# Reading a Helical Binder's Interface on an ABM Domain

The starting design is a 77-residue minibinder: three helices and a C-terminal loop. Its target is an ABM domain-containing protein from Actinomycetota. Every structure here is modelled, and every verdict on binding is also computed, resting on how a structure prediction model rates the interface; nothing is measured.

Target sequence: MFVITRHTCPEQPEFLVNVKKMVAVLAKEPGFIEVLVGRSPDDAQTLVIVQKWDSIGNARRALNSGKNRMDVWPVMSSAQDEPTMFETLFEFKDGFGTDFESVLNQN

Starting design sequence: MSREERVERLVRSYRRNKRALLRYLAERGLDPRSLTMAEVKEAASHIPIESEEARRLLLFMFRLNYSVPGGPPDDDD

Modelled complex:
Amino acid sequence: MFVITRHTCPEQPEFLVNVKKMVAVLAKEPGFIEVLVGRSPDDAQTLVIVQKWDSIGNARRALNSGKNRMDVWPVMSSAQDEPTMFETLFEFKDGFGTDFESVLNQN
Amino acid sequence: MSREERVERLVRSYRRNKRALLRYLAERGLDPRSLTMAEVKEAASHIPIESEEARRLLLFMFRLNYSVPGGPPDDDD
């Protein structure tokens, strides 16, 4: 699964420092896989953070943890109000495709 | 303001705003887990939230705790 947040950030060097502090604590949590932080060449004030986790539950626990709050909340307090958590449905990596069953279809 | 002072302010604001939002919903018989985020944002527009930063945090944490199935509730009061 992955977590996506979008940030409009005029002070990008300071914000990226805060993002790296957040990643440092999240990387120690169960289920963390990787993070990408990107900037659009068409909208240089917009940064995106893409987090990959093994499960929604592990991502939720890590982001909601009181021990991580000091480093998570300064970043996530600027997240635009858009859908943030996505279950992976298909992944193509290293020449191979993998399909995943959706758990959200099990109402 | 130090980073620690900023986070302490965010914690106080979040706890206050979460309680106000959940009370607003309870008074109207609304289940937080059954709402769309559009409905949550409408409800939050009736809460006196001190800043855009506090509002964004409230909505981010609400998505995390109530709009994602299968997790335990947020443990902050």

In the starting pose, binder helix 1 lies along the target's helical surface at Arg69, Met70, Trp73 and Pro74, touching it with Val7, Leu10, Val11 and Tyr14. Helix 3 sets Leu57 and Met61 against Trp73, while Leu64 meets target residues Arg60, Leu63 and Met85. Helix 2 contributes Lys41, which pairs with the target's acidic Asp81. The C-terminal loop touches the target lightly, at Arg60 and Leu104.

Each candidate below carries two substitutions into the working design, the best version so far. If the candidate is predicted to bind better, both are kept; otherwise both are dropped.

## 1. Met37→Phe and Arg55→Tyr

Seemingly, the affinity of the Met37→Phe, Arg55→Tyr variant for the target is higher than the starting design's, by prediction, and both substitutions are carried forward. Met37, on helix 2, only grazes the target's Asp81; Phe37 lies against Asp81, Glu82 and Pro83. Arg55, on helix 3, has no steady partner, whereas Tyr55 hydrogen-bonds to Asp81. Arg63 of the binder loses its salt bridge to Asp81, so the gain is not free. A plausible reason is that the larger, aromatic Phe37 covers more of this edge.

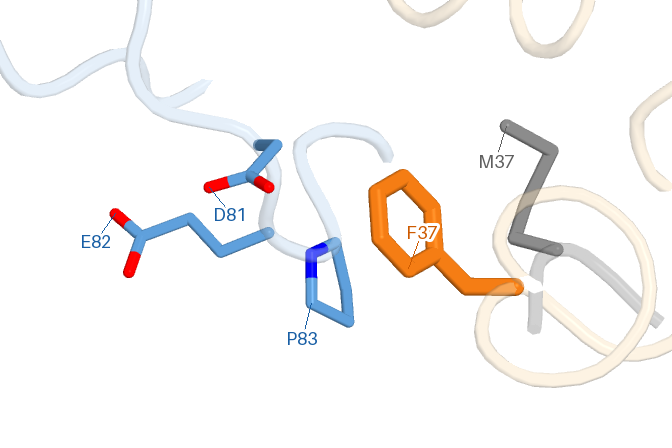
Close-up of Met37→Phe, old side chain in gray and new one in orange, with target residues Asp81, Glu82 and Pro83 in blue. Here and below, any dashes link polar atoms that lie close in one sampled model; the text goes by what most predictions agree on, which may be fewer bonds.

## 2. Arg33→Gln and Leu57→Glu

Swapped into the working design, Arg33→Gln with Leu57→Glu is predicted to impair binding severely, and neither is kept. Arg33 sits in a loop without steady contact. Leu57, on helix 3, rests on the target's Trp73 and Ser77. The model finds no placement for the new pair that it trusts, so there are no new contacts to compare. Presumably a negative charge suits the face of Trp73 poorly, though the two substitutions are not separated.

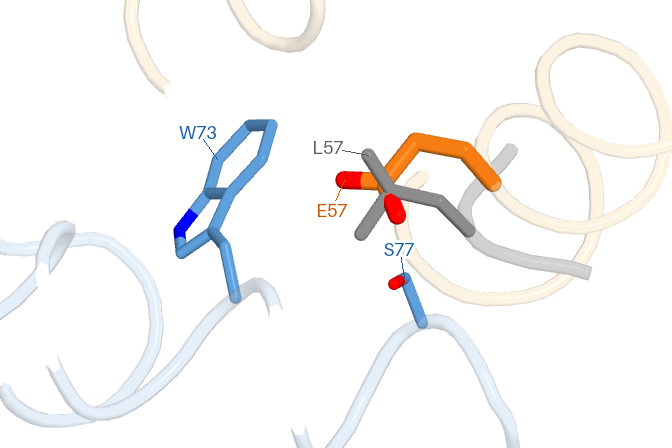
Close-up of Leu57→Glu with target residues Trp73 and Ser77.

## 3. Leu64→Met and Gly71→Arg

With Leu64→Met and Gly71→Arg, the binder's predicted affinity for the target stays about where it was, and the working design is unchanged. Near the end of helix 3, Met64 keeps all that Leu64 has: a backbone hydrogen bond to the target's Arg60 and contact with Arg60, Leu63 and Met85. One flexible, nonpolar side chain seems to stand in for another. In the loop, Gly71 touches nothing steadily, and Arg71 comes near target residues Arg60 and Arg61, which share its positive charge.

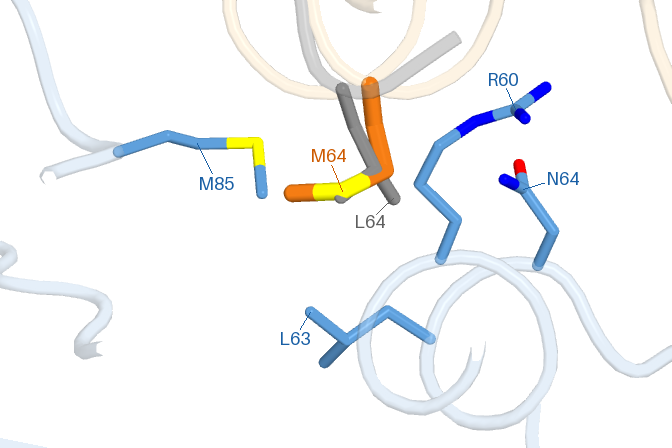
Close-up of Leu64→Met with target residues Arg60, Leu63, Asn64 and Met85.

## 4. Glu4→Ser and Glu53→Lys

Under the Glu4→Ser, Glu53→Lys variant, interaction with the target is predicted to be more or less unaffected, and neither substitution is adopted. Glu4, on helix 1, lies against the target's Met70; the shorter Ser4 hardly reaches it. Glu53, on helix 3, hydrogen-bonds to Ser77, and Lys53 keeps the contact but not the bond. Several neighbouring helix 1 contacts thin out too. The contacts alone would suggest a loss, so they do not explain the level result.

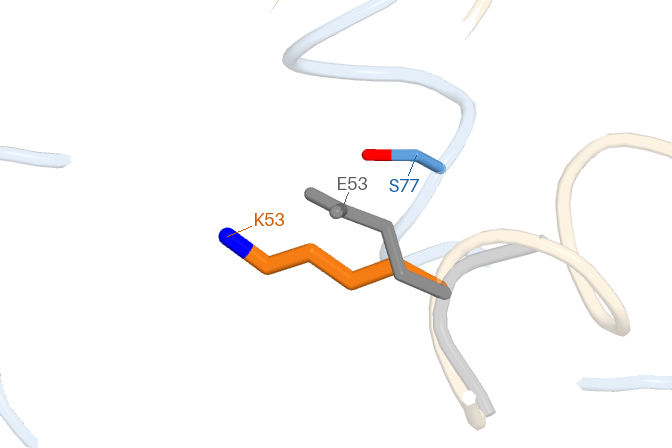
Close-up of Glu53→Lys with target residue Ser77.

## 5. Tyr14→Arg and Leu57→Ile

Seemingly, the affinity of the Tyr14→Arg, Leu57→Ile variant is far lower than that of the working design, as predicted, and both substitutions are dropped. Tyr14, on helix 1, lies on the target's Trp73; Arg14 still touches it, but gives up the aromatic ring and adds a positive charge. On helix 3, Ile57 keeps Leu57's contacts with Trp73 and Ser77 and adds Met76. The contacts therefore point towards Arg14 as the likelier problem, without proving it.

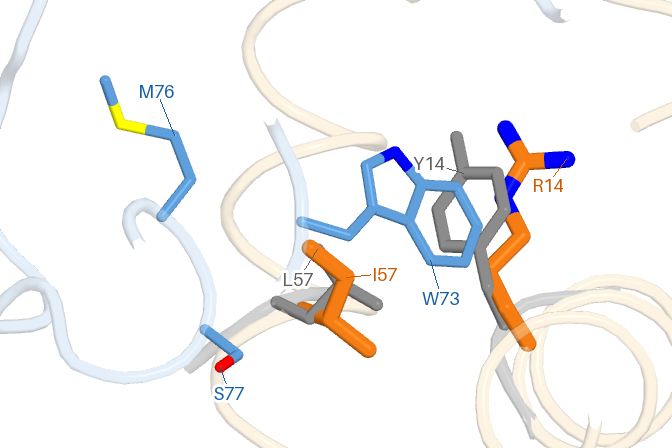
Close-up of Leu57→Ile and Tyr14→Arg with target residues Trp73, Met76 and Ser77.

## 6. Pro69→Leu and Asp74→Pro

Swapped into the working design, Pro69→Leu with Asp74→Pro boosts predicted binding to the target, and both are carried forward. Both positions lie in the C-terminal loop. Pro69 has no steady contact in the working design, but Leu69 reaches the target's Ile56, Met85, Phe86, Glu87 and Leu104. Pro74 rests on Asn64, which Asp74 only grazes. The likely benefit is the larger nonpolar side chain of Leu69 meeting a mostly nonpolar patch, although Pro74 may contribute.

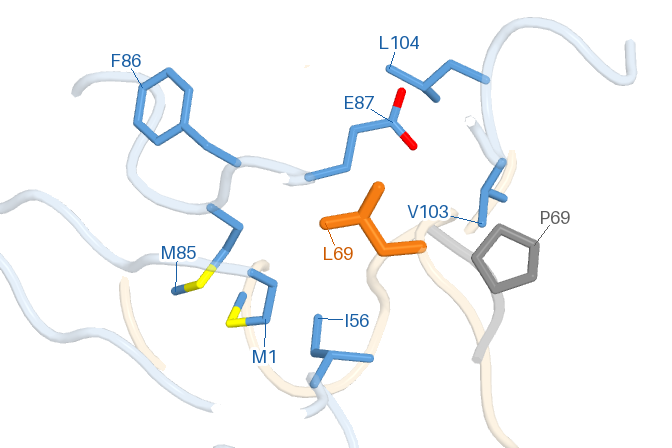
Close-up of Pro69→Leu, the old binder laid onto the new pose, with target residues Met1, Ile56, Met85, Phe86, Glu87, Val103 and Leu104.

## 7. Val11→Thr and Leu64→Gln

With Val11→Thr and Leu64→Gln, the predicted affinity of the binder falls a long way, and the working design stands. Val11, on helix 1, touches the target's Trp73; Thr11 hydrogen-bonds to Arg69 instead. On helix 3, Gln64 keeps the backbone hydrogen bond to Arg60 and the contact with Met85, but loses Leu63. Both substitutions put polar groups where nonpolar ones had sat, which may be why the new hydrogen bond does not compensate.

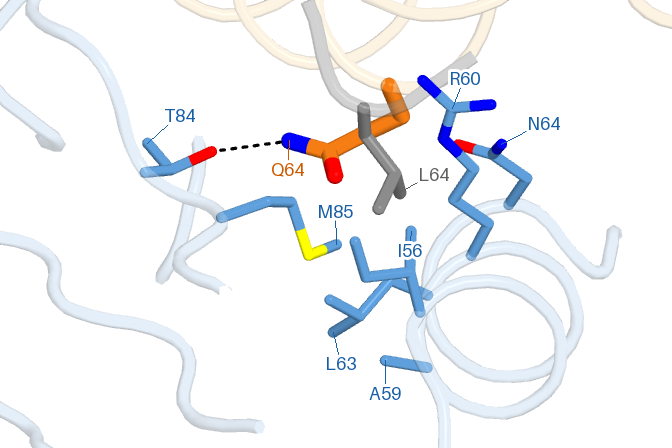
Close-up of Leu64→Gln with target residues Ile56, Ala59, Arg60, Leu63, Asn64, Thr84 and Met85.

## 8. Arg3→Glu and Leu57→Val

Under the Arg3→Glu, Leu57→Val variant, interaction with the target is predicted to be essentially unaffected, so neither is carried forward. Arg3, at the start of helix 1, forms a salt bridge with the target's Asp71 and a hydrogen bond to the backbone of Met70. Glu3 loses both and keeps only its contact with Met70. On helix 3, Val57 holds Leu57's contacts with Trp73 and Ser77. The level result suggests that Arg3's polar bonds add little here, unless Val57 is masking a cost.

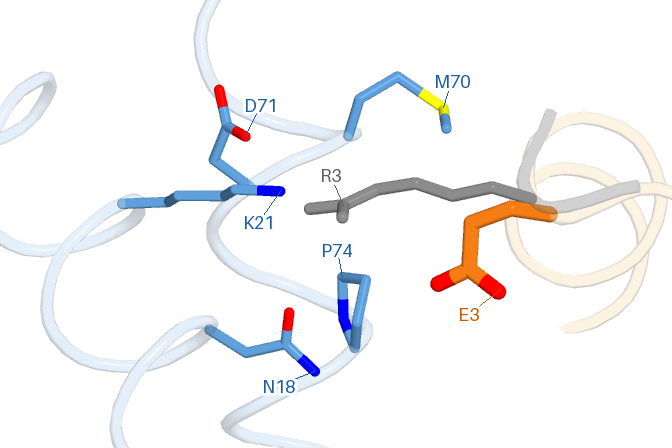
Close-up of Arg3→Glu with target residues Asn18, Lys21, Met70, Asp71 and Pro74.

## 9. Arg56→Leu and Gly70→Ile

Seemingly, the Arg56→Leu, Gly70→Ile variant's affinity is far lower than the working design's, by prediction, and both substitutions are rejected. Arg56, on helix 3, hydrogen-bonds to the backbone of the target's Ser78; Leu56 touches Ser78 but cannot make that bond with its side chain. In the loop, Gly70 gives up its own backbone hydrogen bond to Arg60, while Ile70 gains contact with Ile56. Losing two hydrogen bonds is a reasonable explanation, with the share of each unknown.

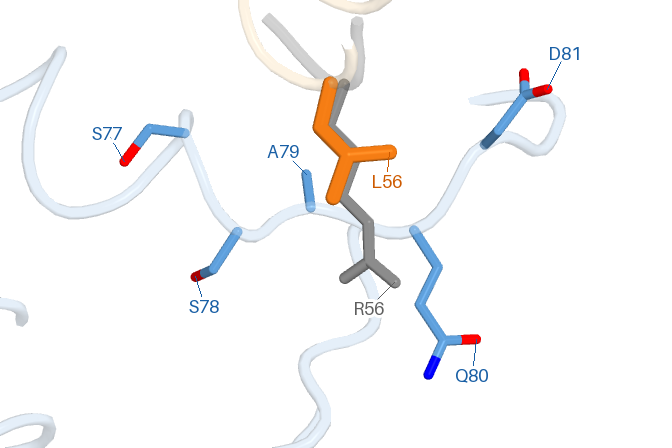
Close-up of Arg56→Leu with target residues Ser77, Ser78, Ala79, Gln80 and Asp81.

## 10. Leu64→Pro and Leu69→Phe

Swapped into the working design, Leu64→Pro with Leu69→Phe is predicted to impair binding, and the working design stays as it is. On helix 3, Pro64 loses every steady contact Leu64 had, including the backbone hydrogen bond to the target's Arg60. In the loop, Phe69 retains Ile56 and Leu104 but loses Met85, Phe86 and Glu87, gaining a backbone-to-backbone hydrogen bond with Gly57. Proline has no backbone N–H to offer and fits poorly within a helix, a likely part of the trouble.

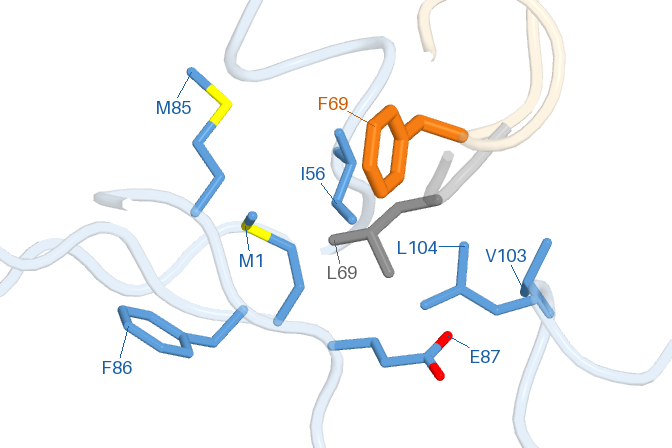
Close-up of Leu69→Phe with target residues Met1, Ile56, Met85, Phe86, Glu87, Val103 and Leu104.

## 11. Glu4→Lys and Phe37→Ile

With Glu4→Lys and Phe37→Ile, the binder's predicted affinity for the target falls, and both substitutions are set aside. On helix 1, Lys4 lies against the target's Met70 just as Glu4 does. On helix 2, Ile37 still touches Glu82 and Pro83 but no longer Asp81. The smaller side chain, without an aromatic ring, probably covers this edge less well, though the charge reversal at position 4 cannot be ruled out.

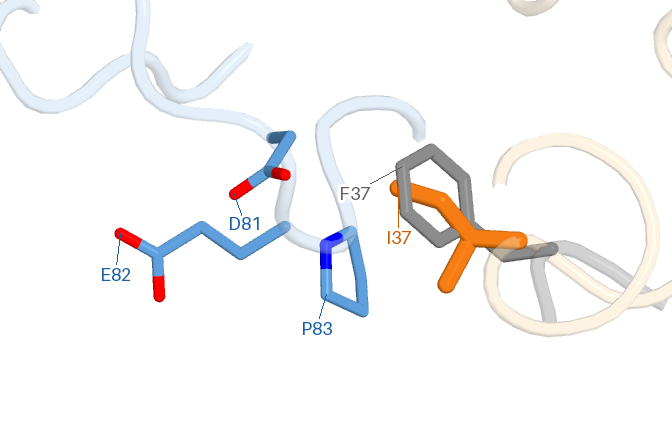
Close-up of Phe37→Ile with target residues Asp81, Glu82 and Pro83.

## 12. Leu57→Tyr and Leu64→Lys

Under the Leu57→Tyr, Leu64→Lys variant, interaction with the target is predicted to be strongly disfavoured, and neither substitution is kept. Both sites are on helix 3: Leu57 against the target's Trp73 and Ser77, Leu64 against Arg60, Leu63 and Met85. The model cannot settle on a reliable placement, so the new contacts remain unknown. One likely difficulty is that Lys64 brings a positive charge towards Arg60, which is also positive; the bulk of Tyr57 may matter as well.

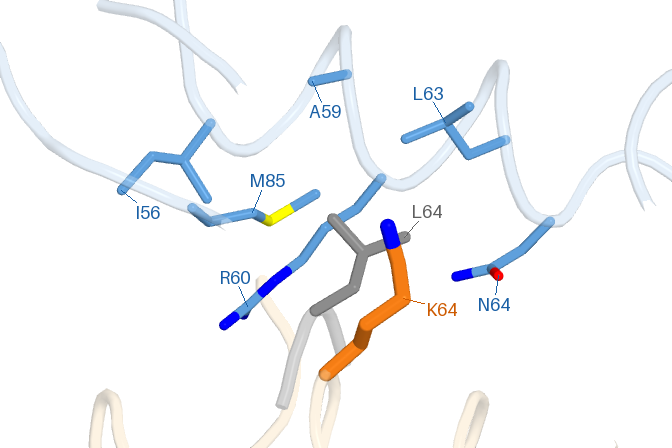
Close-up of Leu64→Lys with target residues Ile56, Ala59, Arg60, Leu63, Asn64 and Met85.

## 13. Arg3→Tyr and Leu57→Gln

Seemingly, the affinity of the Arg3→Tyr, Leu57→Gln variant is lower than the working design's, as predicted, and both substitutions are dropped. On helix 1, Tyr3 keeps the hydrogen bond to the backbone of the target's Met70 and gains Pro74, but loses the salt bridge to Asp71. On helix 3, Gln57 stays on Trp73 and Ser77 and even adds a hydrogen bond to the backbone of Ser77. The contact tally does not explain the drop; a polar side chain against Trp73 is one possible cost.

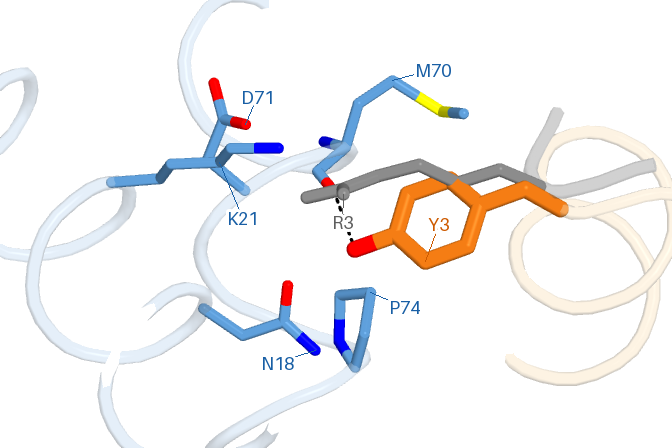
Close-up of Arg3→Tyr with target residues Asn18, Lys21, Met70, Asp71 and Pro74.

## 14. Leu10→Ile and Arg56→Met

Swapped into the working design, Leu10→Ile with Arg56→Met greatly impairs predicted binding, and neither is adopted. Leu10, on helix 1, rests on the target's Ser77, which Ile10 scarcely meets. On helix 3, Met56 moves to Gln80 and Asp81, giving up Arg56's contact with Ser78 and the hydrogen bond to its backbone. New salt bridges appear elsewhere, from Glu8 to Arg69 and Arg63 to Asp81, yet do not rescue the candidate. The lost hydrogen bond may be part of the cause.

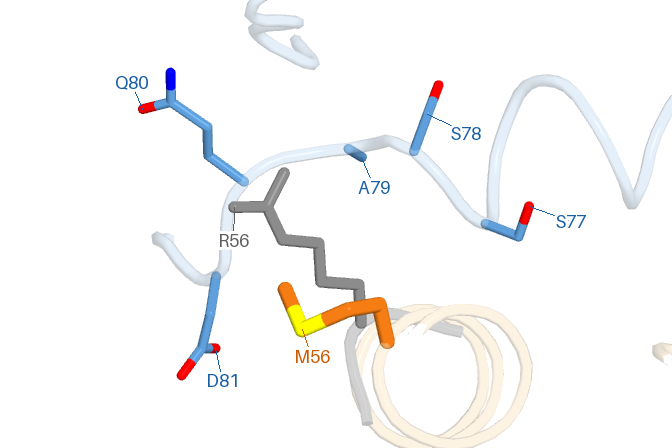
Close-up of Arg56→Met with target residues Ser77, Ser78, Ala79, Gln80 and Asp81.

## 15. Arg56→Asn and Leu59→Tyr

With Arg56→Asn and Leu59→Tyr, the predicted affinity stays roughly where it was, and the working design does not change. Both sites are on helix 3. Asn56 hydrogen-bonds to the backbone of the target's Ser77, in place of Arg56's bond to that of Ser78. Tyr59 keeps Leu59's contact with Asp81 and adds Glu82, with a hydrogen bond to its backbone. Phe37, however, loses Asp81. A polar side chain at position 56 that still hydrogen-bonds seems tolerable.

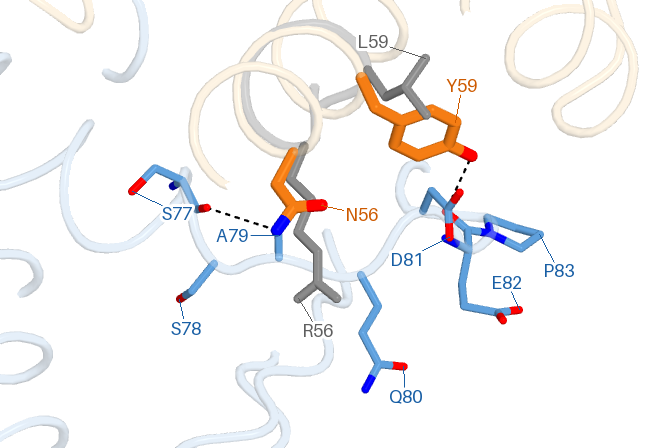
Close-up of Arg56→Asn and Leu59→Tyr with target residues Ser77, Ser78, Ala79, Gln80, Asp81, Glu82 and Pro83.

## 16. Leu57→Ile and Val68→Pro

Under the Leu57→Ile, Val68→Pro variant, interaction with the target is predicted to be favoured, and both substitutions are carried forward. On helix 3, Ile57 keeps Leu57's contacts with the target's Trp73 and Ser77 and adds Met76. In the loop, Pro68 rests on Leu104, which Val68 only skims. Helix 1 also gains contacts, with Leu10 now on Trp73. Better nonpolar coverage is the natural reading, but the pair cannot be divided.

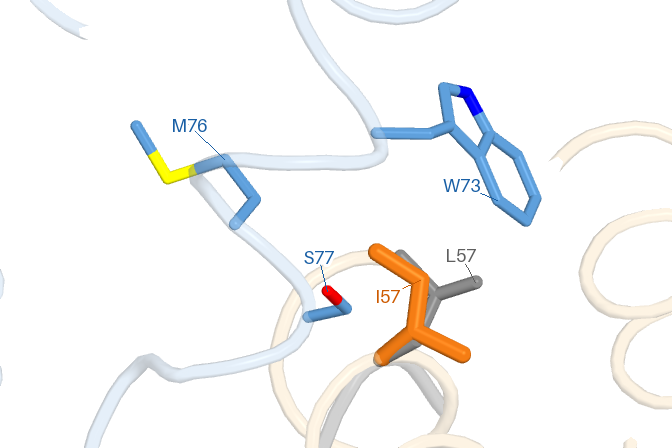
Close-up of Leu57→Ile with target residues Trp73, Met76 and Ser77.

## 17. Val7→Tyr and Leu59→Lys

Seemingly, the Val7→Tyr, Leu59→Lys variant has a far lower affinity than the working design, by prediction, and neither substitution is kept. On helix 1, Tyr7 holds the target's Arg69 and Met70 but loses Pro74. On helix 3, Lys59 gains a salt bridge with Asp81, while Lys41 and Tyr55 each lose a hydrogen bond to that same residue. The new charge pair thus seems to compete with existing partners, and the bulk of Tyr7 may add to the cost.

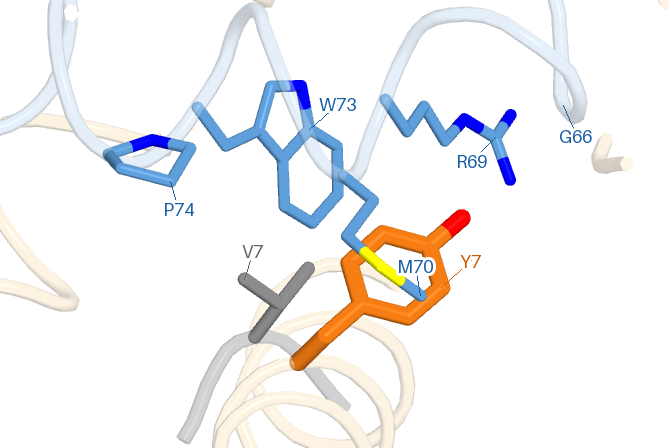
Close-up of Val7→Tyr with target residues Gly66, Arg69, Met70, Trp73 and Pro74.

## 18. Val11→Lys and Arg63→Met

Swapped into the working design, Val11→Lys with Arg63→Met is predicted to impair binding, and both are dropped. On helix 1, Lys11 loses Val11's contact with the target's Trp73 and sits near Arg69, whose positive charge it shares. On helix 3, Arg63 only brushes Met85, and Met63 has no steady contact at all. The charge clash and the loss of Trp73 make Lys11 the likelier culprit.

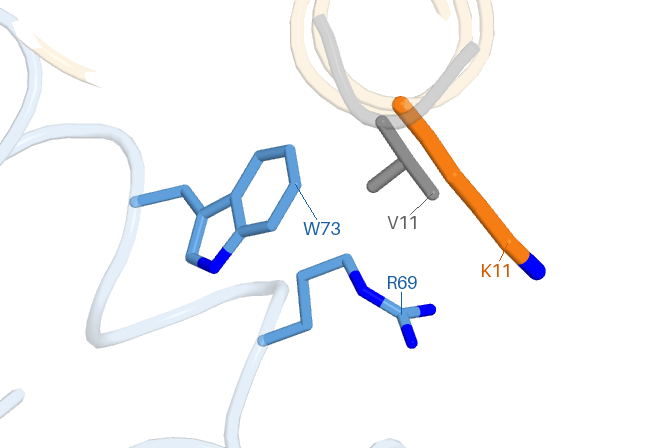
Close-up of Val11→Lys with target residues Arg69 and Trp73.

## The final design

The overall best is the working design from candidate 16, carrying Met37→Phe, Arg55→Tyr, Leu57→Ile, Val68→Pro, Pro69→Leu and Asp74→Pro. It is predicted to bind far better than the starting design, with a confidently modelled interface.

Final design sequence: MSREERVERLVRSYRRNKRALLRYLAERGLDPRSLTFAEVKEAASHIPIESEEAYRILLFMFRLNYSPLGGPPPDDD

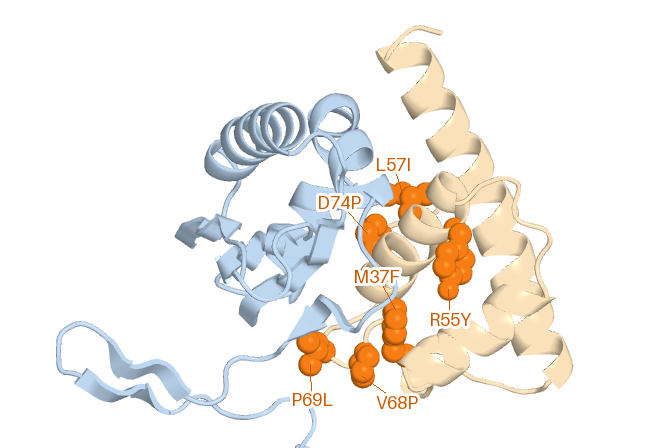
The whole final complex, target in pale blue and binder in pale orange, with side chains that differ from the start shown as orange spheres.

## What this target wants from a binder

The predictions favor a nonpolar core around the target's Trp73. Binder positions 7, 10, 11 and 57 carry it with aliphatic side chains, and Tyr14 adds an aromatic one. At position 57, Ile and Val are tolerated or better in some pairings, while candidates with Glu, Gln or Tyr there all fare worse. At position 11, those with Thr or Lys also fall. Position 64 favors Leu or Met beside Arg60, Leu63 and Met85; Gln, Lys and Pro each appear in losing pairs.

At the edge formed by Asp81, Glu82 and Pro83, the predictions favor Phe37, with Tyr55 and Lys41 engaging Asp81. Adding another positive charge at position 59 is not a safe bet, despite its salt bridge. Position 56 seems to want a polar side chain that hydrogen-bonds to the backbone of Ser77 or Ser78: Arg and Asn hold up, while candidates with Leu or Met fall far behind. In the loop, Leu69 suits the patch around Ile56, Met85, Phe86 and Leu104, and Pro68 may help it.

What to avoid, then, is charge or polarity against Trp73, extra positive charge near Arg60 or Arg69, and proline at position 64. Because every candidate pairs two substitutions, these remain leanings rather than isolated effects. A further caution is that a new salt bridge or hydrogen bond, taken alone, is a poor guide to the predicted outcome.